# Antibody Fv design against bacterial ribosomal protein uL22

The target was the bacterial large ribosomal subunit protein uL22.

Target sequence: MESTAHLRFLRMSPRKISTVAELIRGKPVEAALNILKFTKRAAAKPVEKLIKSAVANATDKSKGQVDVDTLYVKTISVDQGPTQRRFMPRAMGRATPIKKKTAHVHVVLAEAKK

Starting Fv, numbered sequentially along each chain: VH: DVQLQESGPSLVKPSQTLSLTCSVTGDSVTSYAWSWIRKFPGNRLEYMGFVNYKGSTYYNPSLKSRISITRDTSKNQYYLDLNSVTTEDTATYYCANRNLDYWGQGTLVTVSA VL: DIVLTQSPATLSVTPGNSVSLSCRASQSIFPYLHWYQQKSHESPRLLIKYEFIRASGIPSRFSGSGSGTDFTLSINSVETEDFGMYFCQQSKSRLYTFGGGTKLEIK

This is the structural model for those sequences.
């Protein structure tokens, strides 16, 4: 059994998210959540919420048949989303263009075989 | 939508077996894993166990020698049997799915001589 | 067994005010903590699953948070329909356990 969850249009660069995703890829869900809990990176909280949503989706999809302690992060992928352009106010009435990257994060949880 | 209804006796004598039925409507009893939960006087809730889609069970260790959870797919029902009851088994008994998001209305069972 | 300790036992509040209910676990159960409401003569009603995810049909004034062993249910602007018992429940182990409950009552 597999379940998925998606986080779209996260206002954060894909590279920053990918650094966090690498820490948890292939890990049991409980281990992944503990890693994210103690990771001091901005991407840790959105990814943590994504994993929790995927666990909830797994229990809903399986209609309560899955034991949550058997779930692991089978895949986690980070895709580039649209780049948003913003302006930062400057002195003398000028504004500097800045780029705000977005990302899409996709996770698949699966049951570990026993 | 899934609906659950408990049925069974409201009074059971000590040393007898408490037997309850949960009738499931809106989906097959084989589609979900199903639980029994009880609430004692004083608002203490106790999880009793579950039966899964394959008919495999899990029981609370404090009850394991006395409890049986079974199902009948042809009647779309699942059951609780609790053997050798005492007055300490007096409680409101609930059926629910294993995720505990669908609950029956509950049935009070009193164990009294 | 994983013990869940809820505090306070009773919480009196004037409608319109906000409250927080506490649940503490005897070991780390993050994120397998769920919250239920039970009114007199009714069955428990799932409010929050997995610490923060509202169940279907639950108003946004209910929210949850937690950190391993300490979990909080928050109710913004309590309404008269919110009075009743609140229970936390853990699903980390197959032996689910419940807290002793918090009674939310009108001040």
């Amino acid at each position: 059994m597999e379940s998925t969850a998606h986080l779209r249009f996260l206002r954060m660069s894909p590279r920053k998210i990918s650094t966090v995703a690498e820490l948890i890829r292939g890990k049991p869900v409980e281990a992944a959540l503990n890693i994210l809990k103690f990771t001091k990176r901005a991407a840790a909280k959105p990814v943590e919420k994504l994993i929790k949503s995927a666990v909830a989706n797994a229990t809903d999809k399986s209609k309560g048949q899955v034991d949550v302690d058997t779930l692991y992060v089978k895949t986690i992928s980070v895709d580039q989303g649209p780049t948003q352009r913003r302006f930062m106010p400057r002195a003398m009435g000028r504004a500097t263009p800045i780029k705000k990257k977005t990302a899409h994060v996709h996770v698949v949880l699966a049951e570990a075989k026993k | 939508d899934v609906q659950l209804q408990e049925s069974g006796p409201s009074l059971v004598k000590p040393s007898q077996t408490l037997s309850l039925t949960c009738s499931v409507t809106g989906d097959s009893v084989t589609s979900y894993a199903w639980s029994w939960i009880r609430k004692f006087p004083g608002n203490r809730l106790e999880y009793m166990g579950f039966v899964n889609y394959k008919g495999s069970t899990y029981y609370n260790p404090s009850l394991k020698s006395r409890i049986s959870i079974t199902r009948d797919t042809s009647k779309n029902q699942y059951y609780l049997d609790l053997n050798s009851v005492t007055t300490e088994d007096t409680a409101t008994y609930y059926c629910a799915n294993r995720n505990l998001d669908y609950w029956g209305q509950g049935t009070l069972v009193t164990v009294s001589a | 067994d994983i013990v869940l300790t809820q505090s306070p036992a009773t919480l009196s509040v004037t409608p319109g005010n906000s409250v927080s209910l506490s649940c503490r676990a005897s070991q780390s159960i993050f994120p397998y903590l769920h919250w239920y409401q039970q009114k007199s003569h009714e069955s428990p009603r799932l409010l929050i699953k997995y610490e923060f995810i509202r169940a279907s049909g639950i108003p946004s004034r209910f929210s949850g948070s937690g950190s391993g062993t300490d979990f909080t249910l928050s109710i913004n602007s309590v309404e008269t329909e919110d009075f009743g018992m609140y229970f936390c429940q853990q699903s980390k182990s197959r032996l689910y356990t419940f807290g002793g409950g918090t009674k939310l009552e009108i001040k």

All structures and binding outcomes here are predictions from modelled interfaces, not measurements.

## Around target Gln65, Asp67 and Val68

The first variant changed VH asparagine 52 to tyrosine in CDR-H2 and VL lysine 92 to tyrosine in CDR-L3. The original residues only grazed target Gln65 and Glu30, respectively. The variant ranked far worse than the starting design, which remained the running best. It could not be placed reliably on the target, so no contacts were available to show which mutation was responsible.

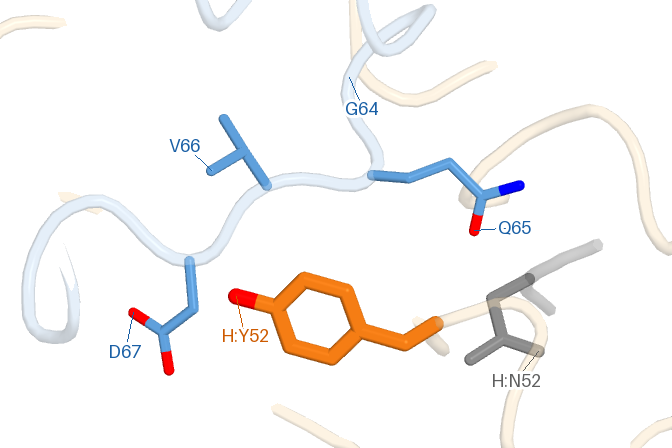
VH asparagine 52 to tyrosine beside target Gln65 and Asp67, with the old side chain gray, the new one orange and target residues blue. In every panel, a dashed line is a polar contact in that particular model; the text goes by what most predictions agree on, which may be fewer bonds.

The next variant combined VH arginine 98 to serine in CDR-H3 with VL tyrosine 32 to leucine in CDR-L1. The arginine lay against target Gly64, hydrogen-bonded to its backbone and formed a salt bridge with target Asp67, while the tyrosine rested on target Val68. This pair underperformed heavily in silico and was dropped. No dependable complex emerged. Serine has neither the reach nor the charge of arginine, a plausible cause, although losing the aromatic ring may also have mattered.

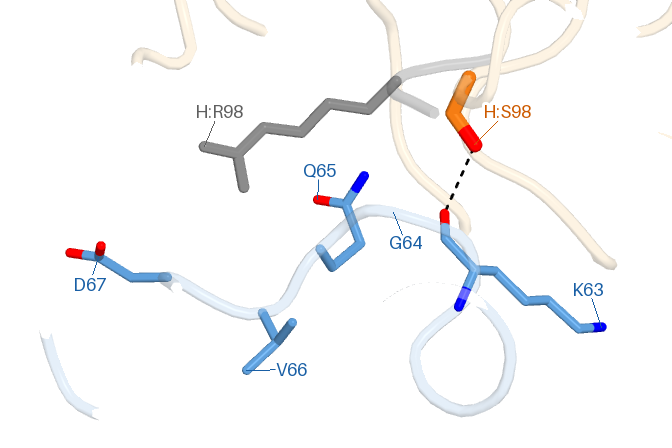
VH arginine 98 to serine, with the target loop from Lys63 to Asp67.

VL tyrosine 32 to phenylalanine, tried alone, removed just the hydroxyl from the ring against target Val68. The ranking was about the same, and the running best kept its tyrosine. Phenylalanine preserved the contact, suggesting that the ring did most of the work against this nonpolar side chain.

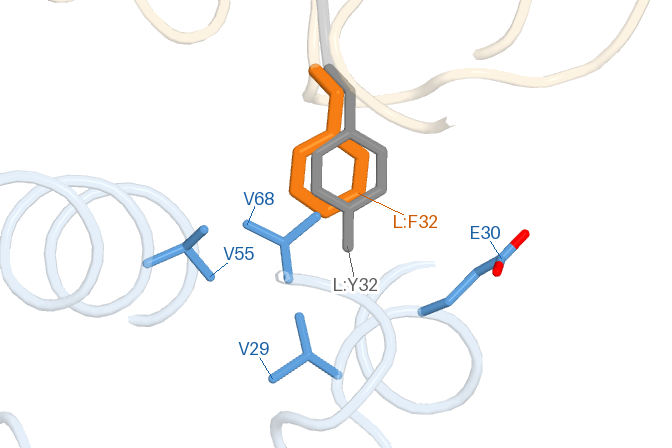
VL tyrosine 32 to phenylalanine near target Val29, Val55 and Val68.

VH asparagine 52 to tyrosine then returned alongside VL phenylalanine 30 to isoleucine in CDR-L1. The asparagine had skimmed target Gln65, and the phenylalanine had spread across target Leu33, Lys37 and Lys52. The variant outperformed the start by a wide margin in silico and became the running best. VH Tyr52 lay against target Asp67 and hydrogen-bonded to it, VL Ile30 touched only target Leu33, and VH Arg98 gained a hydrogen bond to the backbone of target Val66. A better hold on the target loop likely contributed, though this variant could not separate the mutations.

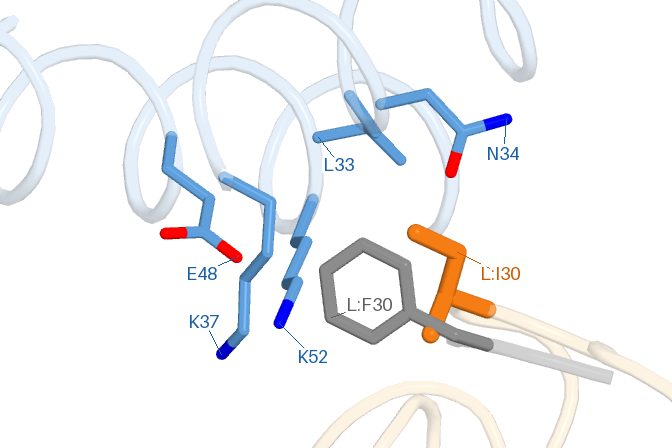
VL phenylalanine 30 to isoleucine, facing target Leu33, Lys37 and Lys52.

## The target helices and the adjoining loop

VH asparagine 99 to threonine in CDR-H3 was paired with VL isoleucine 30 to tyrosine. The asparagine sat against target Thr59 and hydrogen-bonded to its backbone, and the isoleucine touched target Leu33. The result ranked worse than the running best and was set aside. VH Thr99 made only faint contact with target Thr59 and Gly64. VL Tyr30, however, covered target Leu33, Lys37 and Lys52 and hydrogen-bonded to target Glu48 and Lys52. Bonds to flexible, charged side chains compete with water, so these may have been poor compensation for the lost backbone bond.

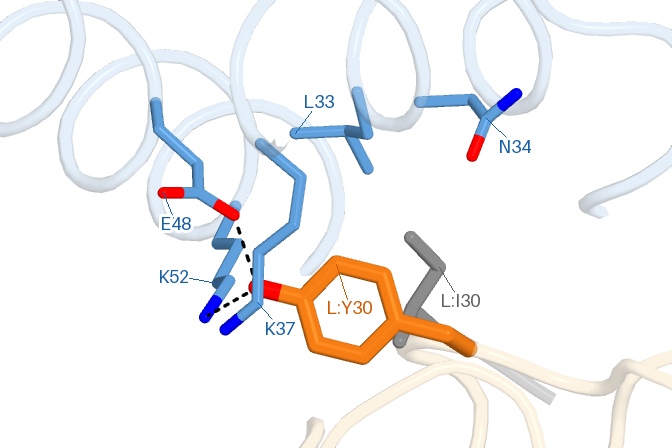
VL isoleucine 30 to tyrosine among target Leu33, Lys37, Glu48 and Lys52.

Another variant changed VH serine 31 to asparagine in CDR-H1 and VL isoleucine 53 to arginine in CDR-L2. Both had made light contacts, the serine with target Lys63 and Gln65, the isoleucine with target Lys52, Ser53 and Ala56. It underperformed in silico, and neither mutation was kept. VH Asn31 stayed as peripheral as the serine, and VL Arg53 merely brushed target Ser53. Positive charge near the target's lysines may have been unfavorable, but the contacts gave no clear explanation.

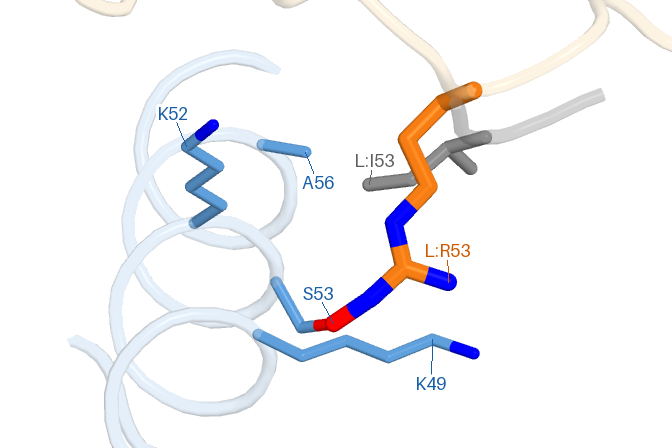
VL isoleucine 53 to arginine beside target Lys49, Lys52, Ser53 and Ala56.

Next came VH alanine 33 to serine in CDR-H1 with VL lysine 92 to threonine. The alanine shared a backbone-to-backbone hydrogen bond with target Lys63 and nestled against target Gly64. In the running best, the lysine lay against target Glu30 and formed a salt bridge with it. The variant ranked far worse and was discarded. Its position on the target was uncertain. Removing the charge opposite target Glu30 could explain the drop, but a cost from the serine could not be excluded.

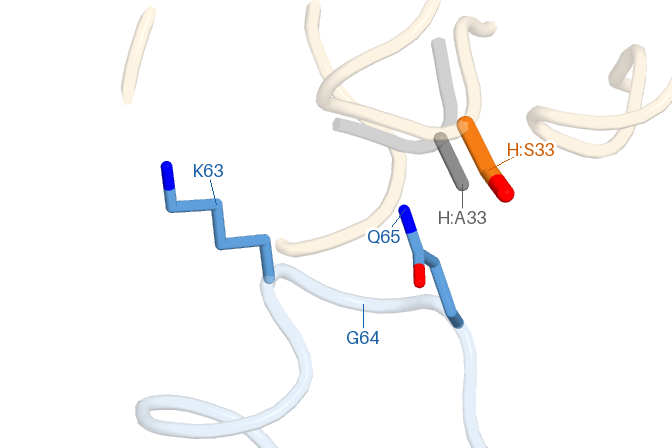
VH alanine 33 to serine next to target Lys63, Gly64 and Gln65.

VH tyrosine 53 to asparagine in CDR-H2 was tried with VL arginine 94 to lysine in CDR-L3. The tyrosine contacted target Gln65 and hydrogen-bonded to it through its own backbone, while the arginine scarcely reached target Asp67. This variant outperformed the running best in silico, and both mutations were carried forward. VH Asn53 retained the tyrosine's contacts, and VL Lys94 formed a salt bridge with target Asp67. That charge pair offered the likeliest explanation, although neither mutation was tested alone.

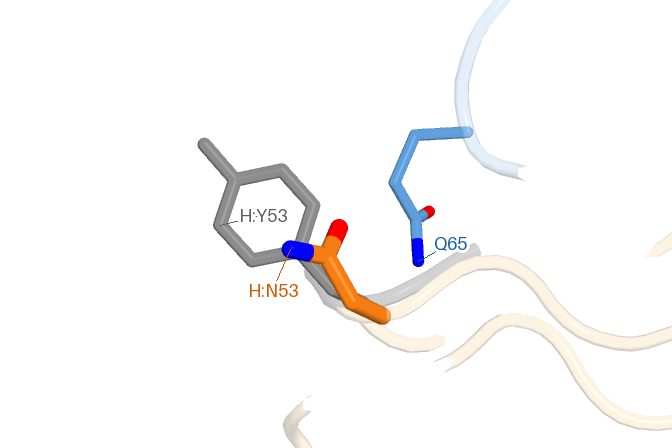
VH tyrosine 53 to asparagine beside target Gln65.

VL phenylalanine 52 to glutamine replaced a CDR-L2 ring that lay along target Lys49 and Lys52. It ranked about level with the running best and was not adopted. The glutamine gave up contact with target Lys49 but stayed against target Lys52 and hydrogen-bonded to it. Lysine offers both a hydrocarbon stem and a charged tip, so the polar contact may have offset the lost packing.

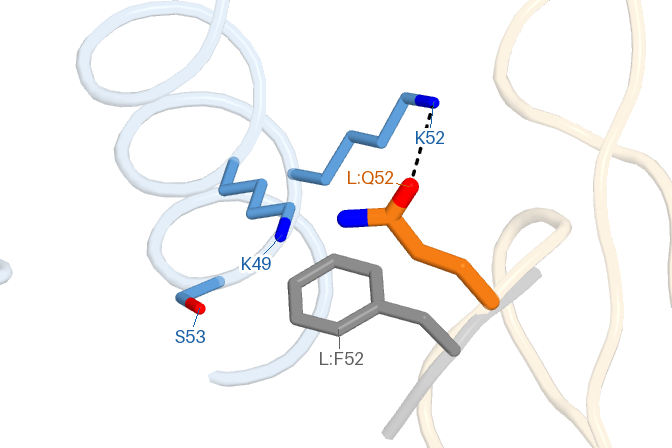
VL phenylalanine 52 to glutamine, with target Lys49, Lys52 and Ser53.

VH alanine 33 to threonine enlarged the residue that met the backbone of target Lys63 and Gly64. The ranking was essentially unchanged, so alanine stayed. Threonine kept the existing contacts and added hydrogen bonds to target Gln65 and the backbone of target Gly64. The site apparently had room for a small polar group, but the new bonds may only have repaid the cost of stripping water from it.

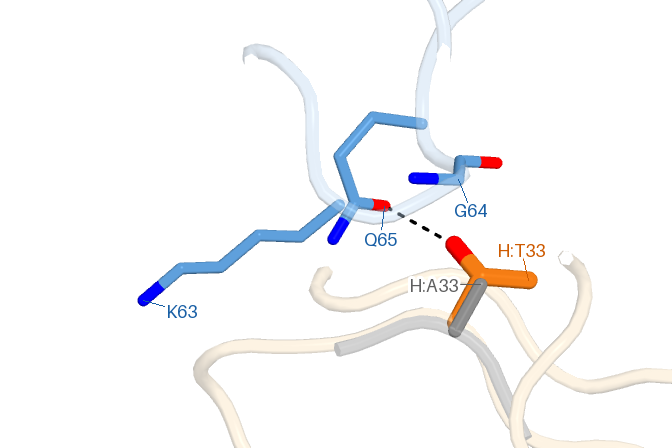
VH alanine 33 to threonine against target Lys63, Gly64 and Gln65.

## The loop charges, target Lys63 and Asp67

VH aspartate 27 to phenylalanine in CDR-H1 was combined with VL lysine 94 to aspartate. Both original residues formed salt bridges, the aspartate with target Lys63 and the lysine with target Asp67. The combination ranked worse and was not retained. VH Phe27 leaned on target Lys63, VL Asp94 found no lasting partner, and VH Tyr52 lost its hold on target Asp67. VH Arg98 also lost its bond to the backbone of target Val66. The missing charge pairs probably hurt, and repulsion between the aspartates may have disturbed the neighboring contacts.

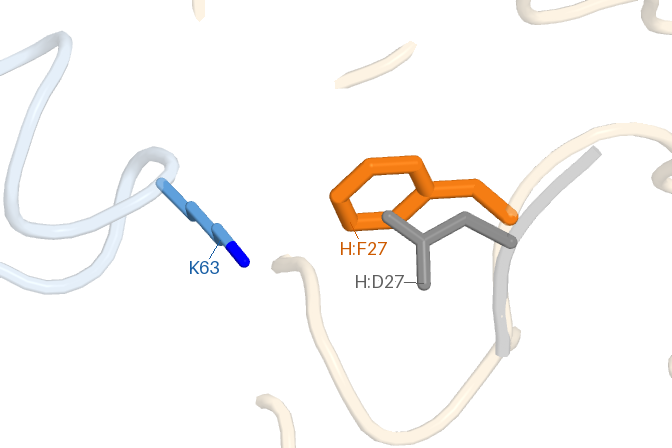
VH aspartate 27 to phenylalanine beside target Lys63.

A single mutation, VH tyrosine 52 to asparagine, restored the starting residue in place of the ring that touched and hydrogen-bonded to target Asp67. The reversion underperformed in silico, leaving the running best intact. Asparagine only grazed target Gln65, and VH Ala33 no longer rested on target Gly64. This comparison isolated a benefit of the tyrosine, probably because it was long enough to reach the target's aspartate.

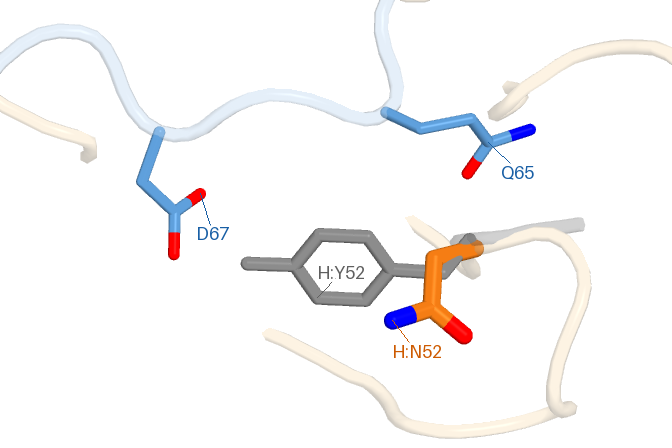
VH tyrosine 52 to asparagine near target Gln65 and Asp67.

The following variant changed VH aspartate 27 to lysine and VH tyrosine 52 to phenylalanine, altering the salt-bridge partner of target Lys63 and a hydrogen-bond donor to target Asp67. It ranked far worse, and both mutations were dropped. VH Lys27 made no stable contact, and VH Phe52 settled against target Gln65 instead of Asp67. Repulsion between the lysines and loss of the tyrosine hydroxyl were both plausible causes.

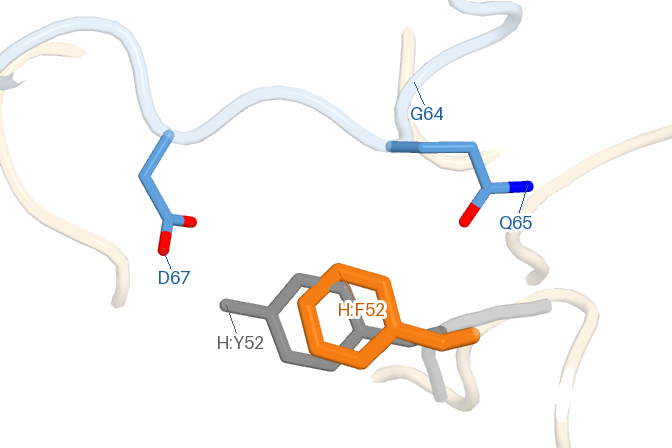
VH tyrosine 52 to phenylalanine, with target Gly64, Gln65 and Asp67.

## From the target Lys52 helix to Val68

In CDR-L3, VL serine 91 to valine accompanied VL lysine 92 to asparagine. Both original residues lightly touched target Val68, and the lysine's contact with target Glu30 was faint in this running best. The variant underperformed by a large margin in silico and was discarded. The Fv shifted on the target, leaving VL Val91 without a consistent partner and VL Asn92 just brushing target Lys52. Some contacts formed elsewhere, but VH Asp27 and Ala33 lost their bonds to target Lys63. These CDR-L3 positions may therefore have helped orient the Fv despite touching little themselves.

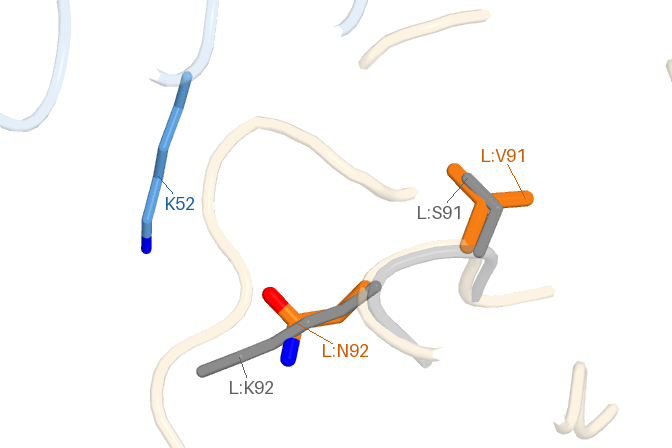
VL serine 91 to valine and VL lysine 92 to asparagine near target Lys52, with the old binder laid onto the new pose.

VH serine 31 to isoleucine was then paired with VL isoleucine 53 to phenylalanine. The serine sat at the fringe of target Lys63 and Gln65, and the VL isoleucine rested on target Ser53. Ranking far worse, the pair left the running best unchanged. The prediction gave no trustworthy arrangement of the complex. Added bulk at either site might have crowded the interface, but there were no contacts to confirm this.

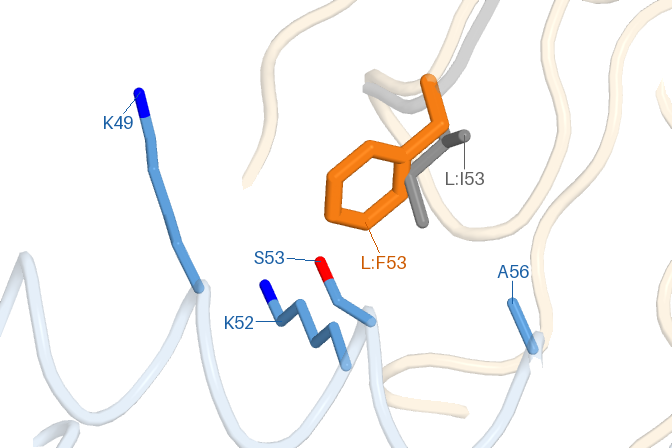
VL isoleucine 53 to phenylalanine near target Lys52, Ser53 and Ala56, with the variant laid onto the earlier design's pose.

In CDR-H3, VH arginine 98 to lysine came with VH asparagine 99 to phenylalanine. The arginine hydrogen-bonded to the backbone of target Gly64 and Val66 and paired with target Asp67, while the asparagine bonded to the backbone of target Thr59. The variant greatly underperformed in silico and was not kept. It had no reliable placement on the target. Lysine keeps the charge but lacks arginine's broad array of donors, and phenylalanine's side chain is bulky and nonpolar, so either could have disrupted these backbone bonds.

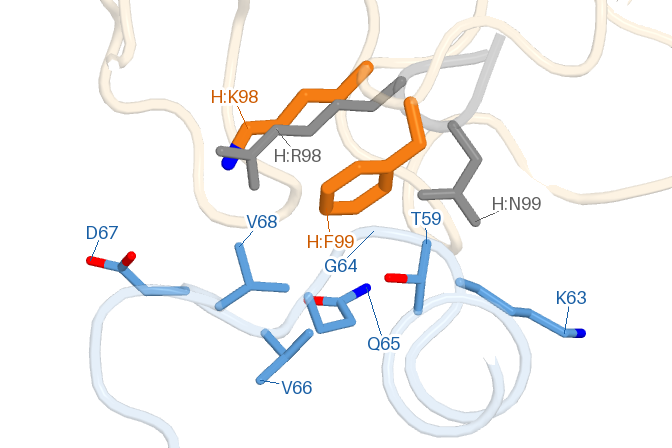
VH arginine 98 to lysine and VH asparagine 99 to phenylalanine, with target Thr59, Gly64, Val66 and Asp67.

Another variant joined VH tyrosine 52 to histidine with VL tyrosine 50 to tryptophan in CDR-L2. The VH tyrosine engaged target Asp67, and the VL tyrosine covered target Val55 and Ala56 and hydrogen-bonded to target Thr59. It ranked far worse, so both tyrosines stayed. VH His52 bonded to target Gln65 instead. VL Trp50 spread over target Val55, Ala56, Thr59 and Val68 without the hydrogen bond, and VL Ile30 lost touch with target Leu33. Histidine may have been too short to reach the aspartate, and tryptophan may have displaced its neighbors.

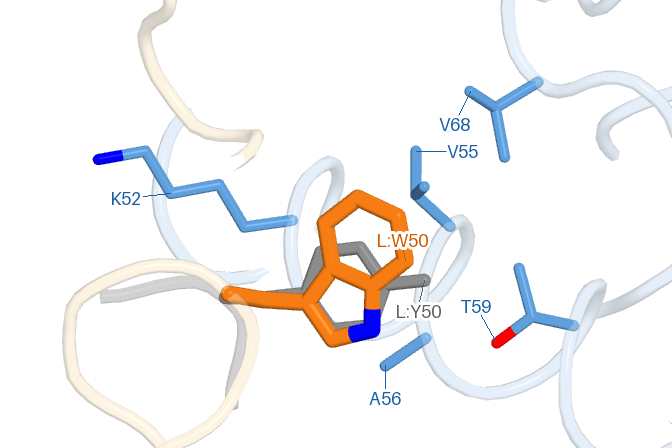
VL tyrosine 50 to tryptophan over target Val55, Ala56, Thr59 and Val68.

VL proline 31 to phenylalanine changed a CDR-L1 residue that sat against target Leu33 and Lys52. This variant ranked better and became the running best. Phenylalanine kept those contacts and extended to target Val55, while VL Tyr50 traded its packing against that valine for target Thr59. VH Tyr32 gained a backbone hydrogen bond to target Gln65, and VL Tyr32 lost one to the backbone of target Val68. The larger ring probably filled the hydrophobic patch between the target helices more completely.

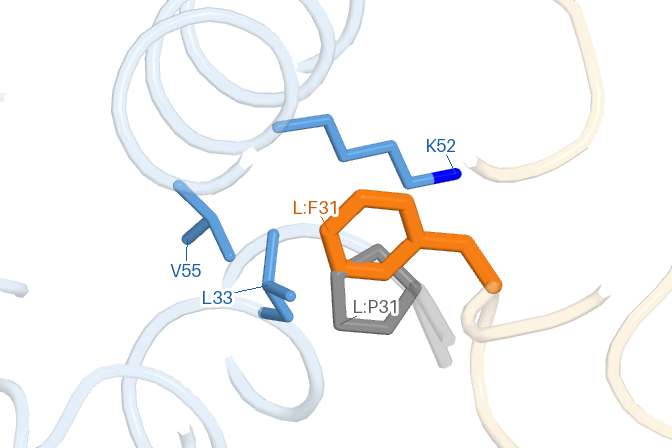
VL proline 31 to phenylalanine among target Leu33, Lys52 and Val55.

## The whole interface

That variant was the best overall, ranking far better than the start, with a confidently predicted interface. Its mutations were VH asparagine 52 to tyrosine, VH tyrosine 53 to asparagine, VL phenylalanine 30 to isoleucine, VL proline 31 to phenylalanine and VL arginine 94 to lysine.

Final Fv: VH: DVQLQESGPSLVKPSQTLSLTCSVTGDSVTSYAWSWIRKFPGNRLEYMGFVYNKGSTYYNPSLKSRISITRDTSKNQYYLDLNSVTTEDTATYYCANRNLDYWGQGTLVTVSA VL: DIVLTQSPATLSVTPGNSVSLSCRASQSIIFYLHWYQQKSHESPRLLIKYEFIRASGIPSRFSGSGSGTDFTLSINSVETEDFGMYFCQQSKSKLYTFGGGTKLEIK

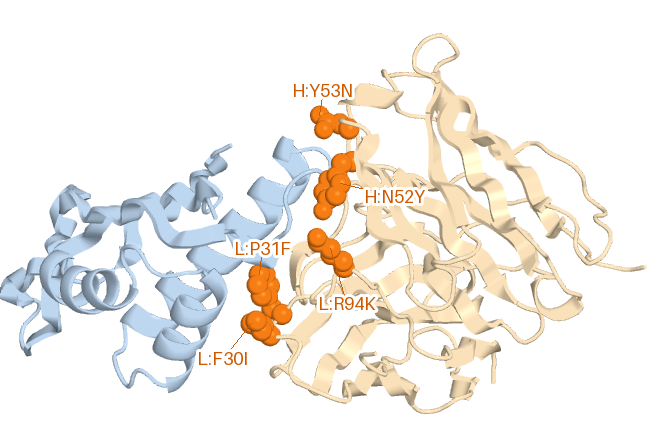
The final complex, with the target pale blue, the binder pale orange and side chains that differ from the start as orange spheres.

The predictions favor a polar grip on the target from Thr59 through the loop ending at Asp67. VH Arg98 and Asn99 supply hydrogen bonds to the target backbone, VH Asp27 pairs with target Lys63, and a small residue at VH 33, alanine or threonine, fits against target Gly64. Target Asp67 is best met by VH Arg98, VL Lys94 and a long aromatic hydrogen-bond donor, VH Tyr52.

On the helices, the predictions favor hydrophobic packing bordered by complementary charges. VL Ile30, Phe31, Tyr32 and Tyr50 together cover target Leu33, Val55, Ala56 and Val68, while VL Lys49, Glu51 and Lys92 pair with target Asp60, Lys52 and Glu30, respectively. VL 32 also tolerates phenylalanine, and VL 52 accepts phenylalanine or glutamine. Of the retained mutations, only VH Tyr52 and VL Phe31 showed their benefit in isolation.

The evidence on what to avoid comes mostly from paired mutations. It argues against removing or reversing the charges opposite target Lys63 and Asp67, replacing VH Tyr52, Arg98, Asn99 or VL Lys92, and adding bulk at VH 31, VL 50 or VL 53. Extra contacts alone did not ensure a better rank, and the predictions favor those that leave the grip on the target loop intact.